Researcher: The target is a MoaF-like domain-containing protein: MQADNSQFIALGKVVQVNVGDIEYKLDFSDNKTMTFTGIGADSQDDTDTVEYTAIKIRPQVYMVYWHEPKSGDNVVHIEDYLRGEVYTNIASKDGGFTHMKGRLKIVGRSEK

The starting minibinder is: MKKINTDDMTLEELDAWDEQQAREFKEQMAYLGGKENPEVRQVSQQMEAQMVASMKKAREKQIAKES

The two are predicted to dock like this:
């Protein structure tokens, strides 16, 4: 059975993610797509709309993953809404891998 | 999303970055749970393999530049 994003805690919300000096807003506008937008000096102009899958690991903790059409990268987040923490895992199409731990929080409702 | 580029790191910087990455990734994997779900298990295994391969490749490349 395919994962069902309809129960994702952040569906219809905007989530702010901060890892190091990098900041993104993740707009989970519907149960199929999310649009991320980079905020700040090192992530400006980085935006894409992706098809995501959110798997509930346990209450308030989700594995959220997607493929990025523009970059060709595959991203896996572990999003912990209870502790306000995120683990981000980026596998580059050219073989690189980046893991960072940071903070997340719901900052608003999606306006779409 | 923005990635860390290791090409400009010295071997000392790469060692520190690898240690931080390995520590934080290990925390993630210990915290994750959910391995009874086959999809979670498959994604977890892929991440582990990708990280190990990436770290090895980055170190080999940097050793070649600095040896």
């Amino acid at each position: 059975m395919q994962a069902d994003n309809s129960q994702f805690i952040a569906l219809g919300k905007v989530v702010q993610v901060n890892v190091g000096d990098i900041e993104y807003k993740l707009d989970f506008s519907d149960n199929k797509t999310m649009t991320f937008t980079g905020i700040g000096a090192d992530s400006q102009d980085d935006t894409d709309t992706v098809e995501y899958t959110a798997i509930k690991i346990r209450p308030q903790v989700y594995m959220v993953y997607w493929h990025e059409p523009k970059s060709g990268d595959n991203v896996v987040h572990i999003e912990d809404y209870l502790r306000g923490e995120v683990y981000t895992n980026i596998a580059s199409k050219d073989g690189g891998f980046t893991h960072m731990k940071g903070r997340l929080k719901i900052v608003g409702r999606s306006e779409k | 999303m923005k990635k860390i580029n290791t090409d400009d790191m010295t071997l000392e910087e790469l060692d520190a970055w690898d240690e931080q990455q390995a520590r934080e990734f290990k925390e993630q994997m210990a915290y994750l749970g959910g391995k009874e779900n086959p999809e979670v298990r498959q994604v977890s295994q892929q991440m582990e393999a990708q990280m190990v391969a990436s770290m090895k490749k980055a170190r080999e490349k940097q050793i070649a530049k600095e040896s």

Modeller: Every structure and binding effect discussed here is computed rather than measured.

Researcher: Is the M1Q+K2Y variant predicted to be the better binder?

Modeller: No, predicted far worse, so the start remains the reference, our best design so far. Binder Met1 nestles among target Tyr24, Phe36, Trp66 and His77, whereas Gln1 only grazes Tyr24 and Asp46. Binder Tyr2 reaches target Thr88 and Ile90 but loses Lys2's backbone hydrogen bonds. That aromatic cluster probably prefers methionine to a polar amide, though either substitution could be responsible.

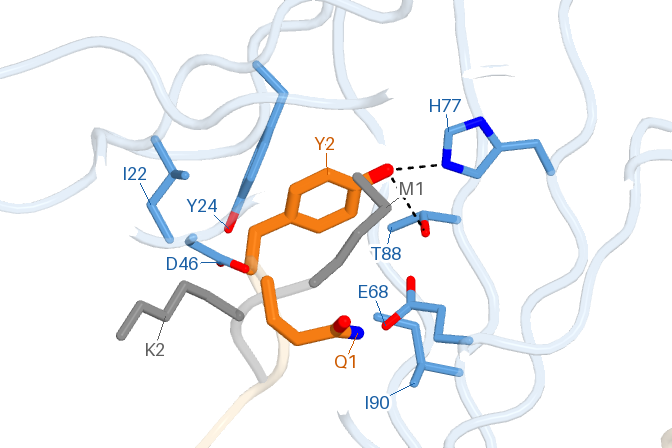
M1Q+K2Y, with old side chains gray, new ones orange and target residues, including Tyr24, His77 and Thr88, blue. Dashes in these pictures mark polar contacts in a single prediction; some don't hold up in repeat predictions, and the text doesn't count them.

Researcher: If we swap in F25D+Y31F, does the binder hold on any differently?

Modeller: Yes, it is predicted to lose much of its hold. In the binder's first helix, Phe25 lies against target Phe97 and His99, and Tyr31 hydrogen-bonds to target Asp80. The variant cannot be placed reliably, so blaming the lost ring or hydroxyl is only an inference.

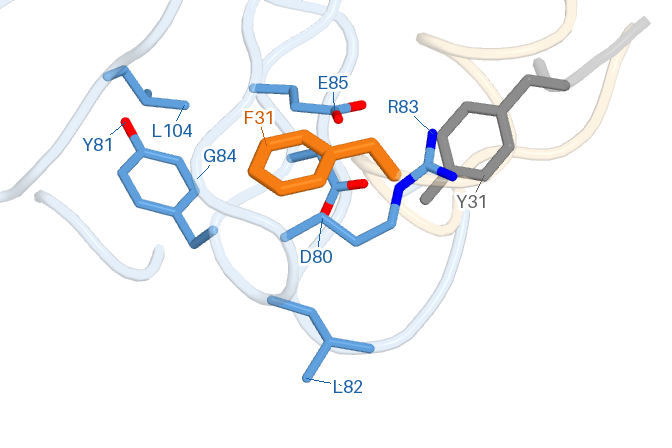
Y31F overlaid on the reference pose, near target Asp80, Arg83 and Glu85.

Researcher: Is the interaction likely to be reinforced by I4V+Q50N+Q62V?

Modeller: Yes, reinforced in the prediction, and this becomes the reference. In the binder's second helix, the shorter Asn50 keeps target Phe97 and adds Ala91, perhaps a closer fit. Binder Val4 retains target Thr98 but loses Met100, and position 62 makes no lasting contact. No single substitution can take the credit.

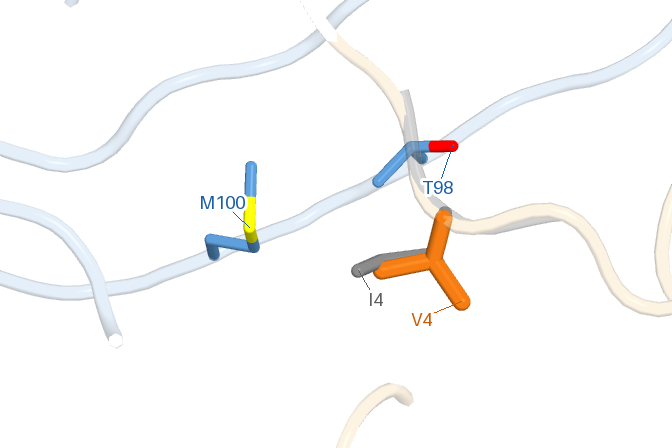
I4V beside target Thr98 and Met100.

Researcher: Is it true that T6I+Q28S+M55Y would leave binding unaffected?

Modeller: No, predicted binding drops sharply. Binder Gln28 touches target Ile78, Tyr87 and His99 and hydrogen-bonds to Asn89; serine keeps only Tyr87. Binder positions 6 and 55 have no steady partner before or after, so serine's short reach is the likeliest cause.

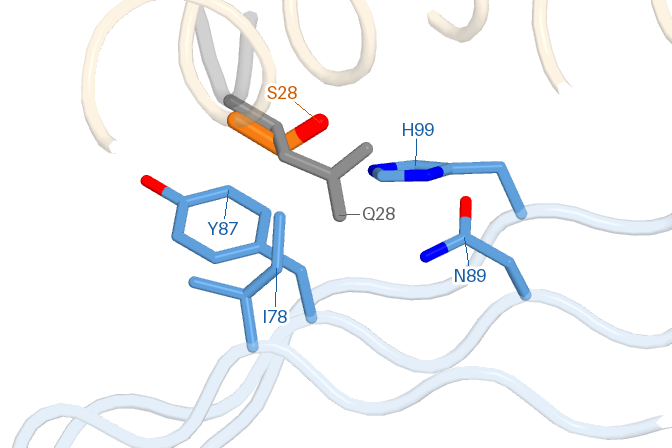
Q28S among target Ile78, Tyr87, Asn89 and His99.

Researcher: Is L32E+E39I predicted to make a better binder?

Modeller: No, predicted worse. Binder Leu32 rests against target Ile57 and Ile78, while Glu32 has no settled contact, plausibly because a charge suits that greasy patch poorly. Binder Ile39 touches target Ile55 and Tyr65 but cannot make Glu39's hydrogen bond to the tyrosine.

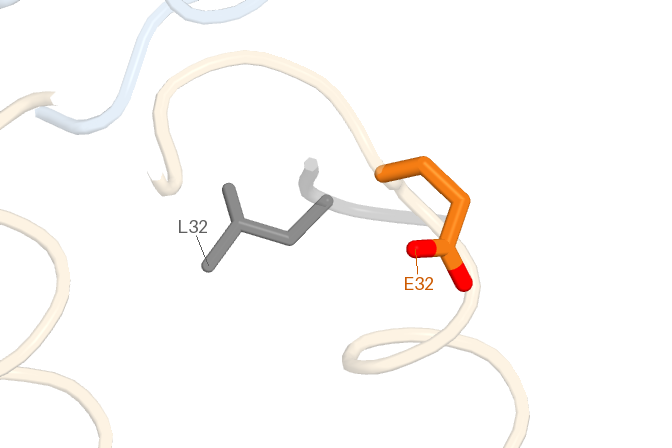
L32E, with the old binder overlaid on the new pose and no target residue close enough to draw.

Researcher: Does swapping in F25G+L32K+V43I change the binder's hold?

Modeller: Yes, its modelled hold is far weaker. Binder Gly25 loses target Phe97, and binder Lys32 leaves both target isoleucines. Binder Ile43 keeps valine's target partners, which points toward the two lost hydrophobic side chains.

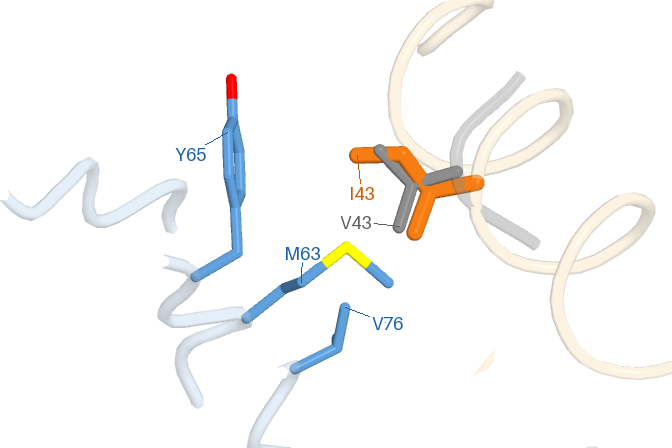
V43I against target Met63, Tyr65 and Val76.

Researcher: Is N37S+N50Q likely to reinforce the interaction?

Modeller: No, it is predicted to undermine it badly. Restoring binder Gln50 gives up target Ala91, and Ser37, in the binder's connecting loop, loses a faint touch on target Ile55. This fits a preference for asparagine at 50, but such small changes hardly explain the size of the drop.

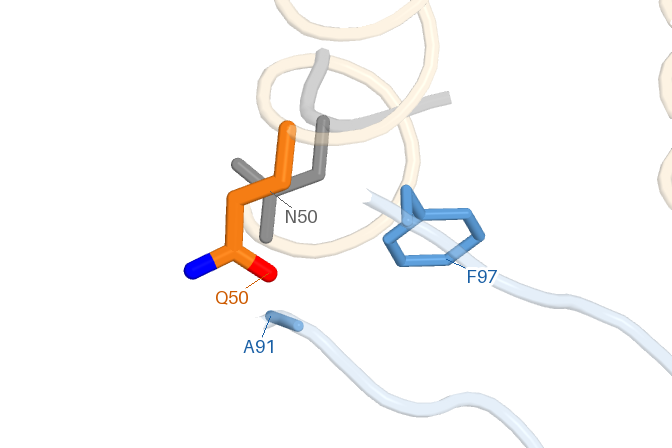
N50Q beside target Ala91 and Phe97.

Researcher: Would E27Q+M47R leave binding unaffected?

Modeller: No, computed binding falls steeply. Binder Gln27 loses glutamate's salt bridge to target Lys101. Binder Arg47 gains a hydrogen bond to target Asn89 but brings a charge against Val76 and Ile78, where shedding water may cost more than the bond repays.

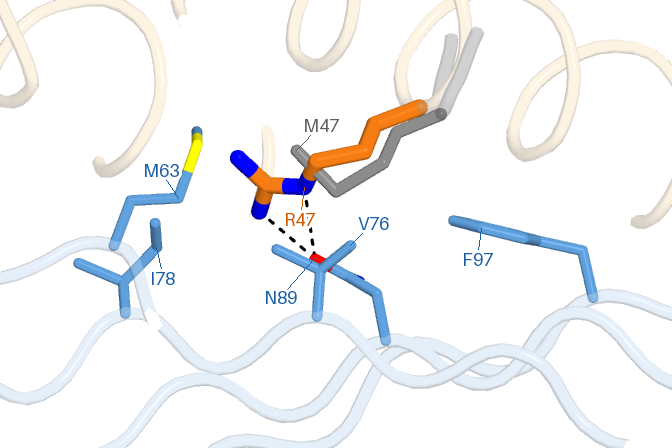
M47R near target Val76, Ile78 and Asn89.

Researcher: Is the E24G+S44A variant predicted to bind better?

Modeller: Yes, predicted better, and it becomes the reference. The substituted sites don't explain it: binder position 24 loses a backbone hydrogen bond to target His99, and 44 stops brushing target Met63. Elsewhere, binder Trp17 and Gln21 gain target Phe97, and binder Met29 gains target Met63, although other contacts go. Smaller side chains may let the helices settle differently.

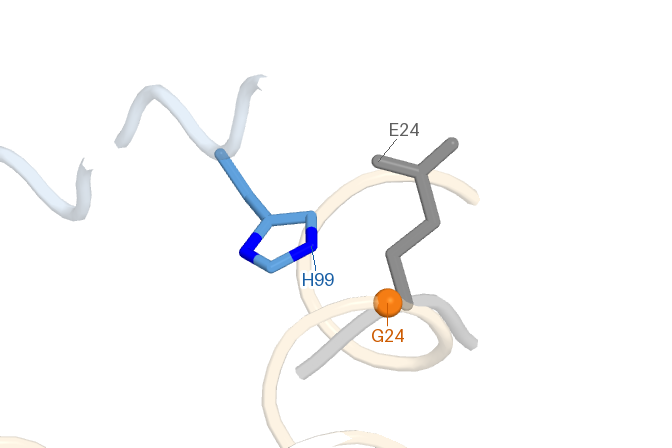
E24G near target His99, with the old binder overlaid on the new pose.

Researcher: With W17Y+G24E swapped in, does it hold on differently?

Modeller: Yes, it is expected to hold far less well. Binder Trp17 hydrogen-bonds to the backbone of target Phe97, a residue that tyrosine merely skims. The restored binder Glu24 does not recover its bond to target His99. Losing the indole, undoing the glycine, or both could matter.

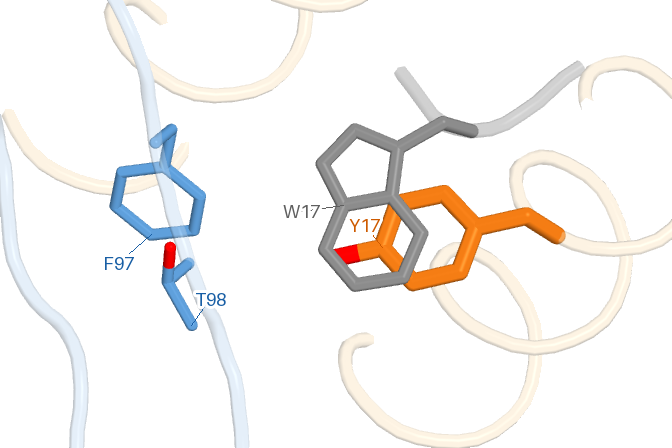
W17Y beside target Phe97 and Thr98.

Researcher: Is the interaction likely to be strengthened by L32E+V40F?

Modeller: No, the prediction is that it weakens. Binder Glu32 now forms a salt bridge with target Arg58, and Phe40, on the binder's second helix, adds target Ile78 to Ile57 and Met63. Apparently these gains do not replace leucine's hydrophobic fit, or the larger ring carries its own cost.

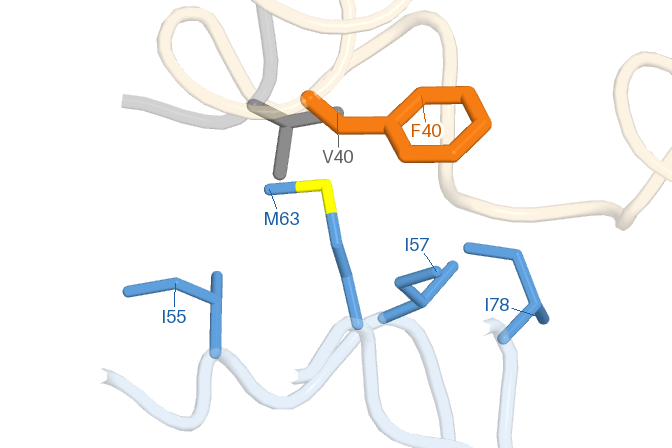
V40F among target Ile55, Ile57, Met63 and Ile78.

Researcher: Is it true that V4L+V43Q would make no difference to binding?

Modeller: No, predicted binding drops. Binder Leu4 loses the backbone hydrogen bond that Val4 makes to target Thr98 in this reference. Binder Gln43 still meets target Met63 and Tyr65, but a polar amide probably suits those largely nonpolar neighbours less than valine does.

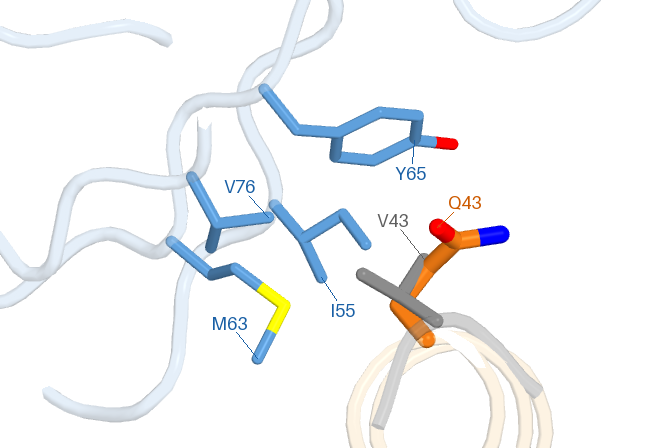
V43Q near target Met63, Tyr65 and Val76.

Researcher: Is F25L+E39L predicted to be the better binder here?

Modeller: No, predicted far worse. Binder Leu25 loses target Phe97 and only brushes Asn89 and His99, while binder Leu39 keeps target Ile55. This step suggests that hydrophobicity alone is insufficient at 25, although removing the charge at 39 may contribute.

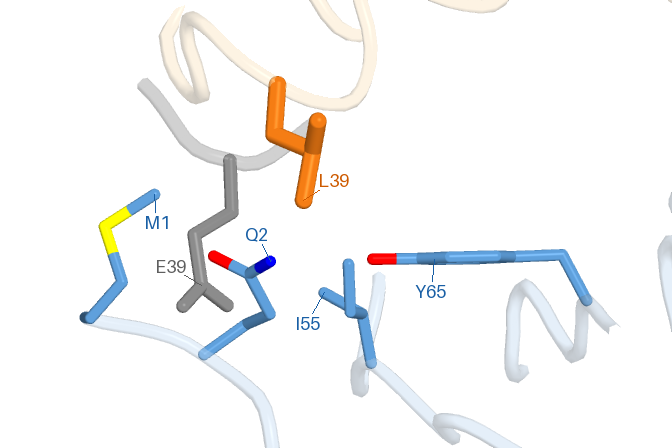
E39L near target Ile55 and Tyr65.

Researcher: If we swap in K3T+M47R, does the hold change?

Modeller: Yes, the predicted hold loosens greatly. Binder Thr3 keeps target Ile90 but forfeits lysine's salt bridge to Asp73 and hydrogen bond to Ser92. Binder Arg47 makes new hydrogen bonds to target Asn74 and Asn89, yet again sets a charge beside Val76. Both changes plausibly hurt.

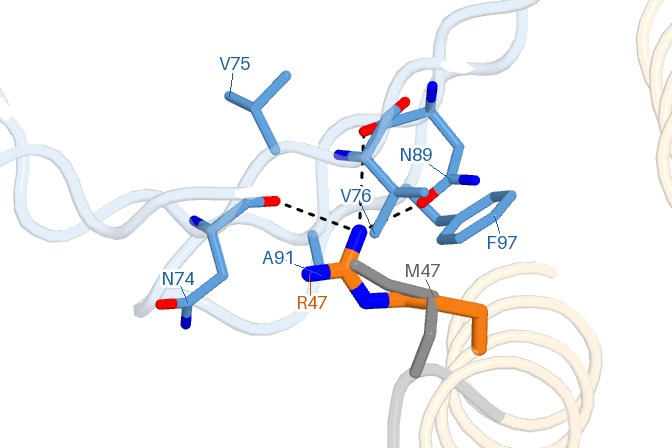
M47R among target Asn74, Val76, Asn89 and Phe97.

Researcher: Is K3R+M47L likely to reinforce the interaction?

Modeller: No, it is predicted to leave it about as is, and the reference stays. Binder Arg3 preserves the salt bridge to target Asp73, and binder Leu47 keeps target Val76 and Phe97. Set beside the previous step, this suggests that these positions tolerate substitutions that conserve their chemistry.

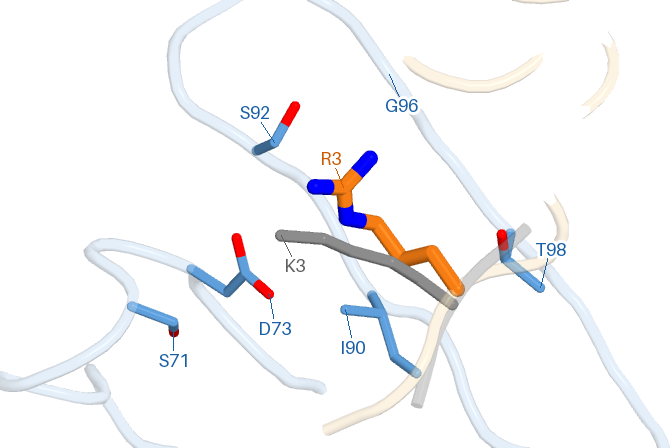
K3R beside target Asp73, Ile90, Ser92 and Thr98.

Researcher: Would binding be unaffected by F25V+V43W+N50L?

Modeller: No, modelled binding falls a long way. Binder Val25 still touches target Phe97, and binder Leu50 sits against target Asn74 and Ala91. However, binder Trp43 loses target Tyr65, while binder Met29 and Val40 come off target Met63. Tryptophan's bulk may pry this region apart, though its effect is not isolated.

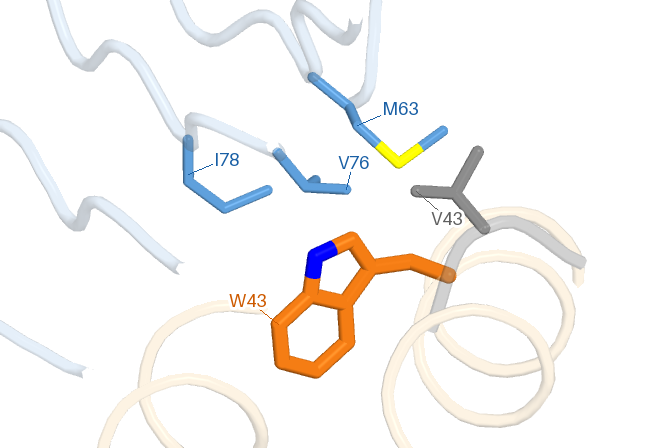
V43W near target Met63, Val76 and Ile78, with the old binder overlaid on the new pose.

Researcher: Is the T6I+R23K variant predicted to be the better binder?

Modeller: Yes, predicted better, and it becomes the reference. Binder Ile6 grazes target Gly95 and Gly96 as threonine did, and binder position 23 has no steady partner either way. Binder Val4 gains target Gly96 and binder Met29 gains target Ile78, but the contacts offer no clear explanation. T6I also appeared in the unfavorable step with Q28S, which shows why companions matter when judging a substitution.

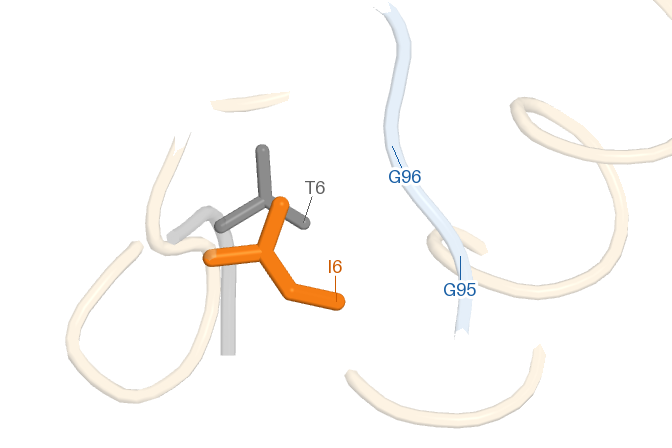
T6I beside target Gly95 and Gly96.

Researcher: Which design is best overall?

Modeller: The one carrying I4V+T6I+R23K+E24G+S44A+Q50N+Q62V, which is predicted to bind far better than the start and has a confidently modelled interface: MKKVNIDDMTLEELDAWDEQQAKGFKEQMAYLGGKENPEVRQVAQQMEANMVASMKKAREKVIAKES

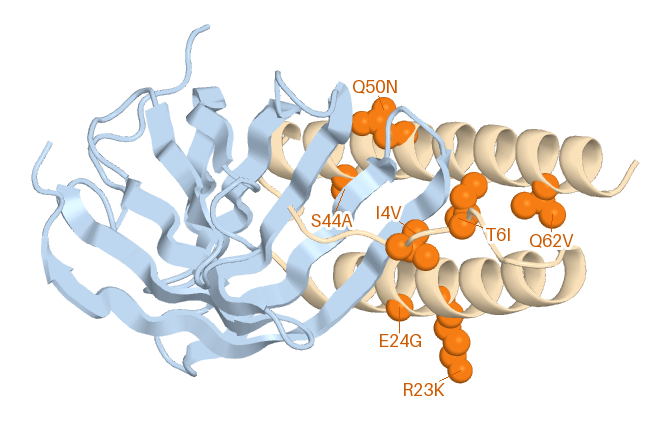
The final complex, with the target pale blue, the binder pale orange and side chains that differ from the start as orange spheres.

Researcher: What does this target want from a binder?

Modeller: The predictions favor hydrophobic cover for the target's strands, supported by well-placed polar bonds. Substitutions always came in groups, so each positional preference is an inference.

In the binder's opening loop, they favor Met1 in the target's aromatic cluster, lysine or arginine at 3 for target Asp73, and a backbone bond from Val4 to target Thr98. On the first helix, they favor Trp17 and Phe25 at target Phe97, Gln28 reaching target Asn89, Leu32 against target Ile57 and Ile78, and possibly glycine at 24. On the second, they favor compact valines at 40 and 43 over target Met63, methionine or leucine at 47 over target Val76, and asparagine at 50.

They disfavor charges at binder positions 32 and 47, losing the ring at 25, shortening 3 or 28, and bulky or polar replacements at 43. A new hydrogen bond or salt bridge does not rescue predicted binding in the variants that put a charge in place of a hydrophobic anchor.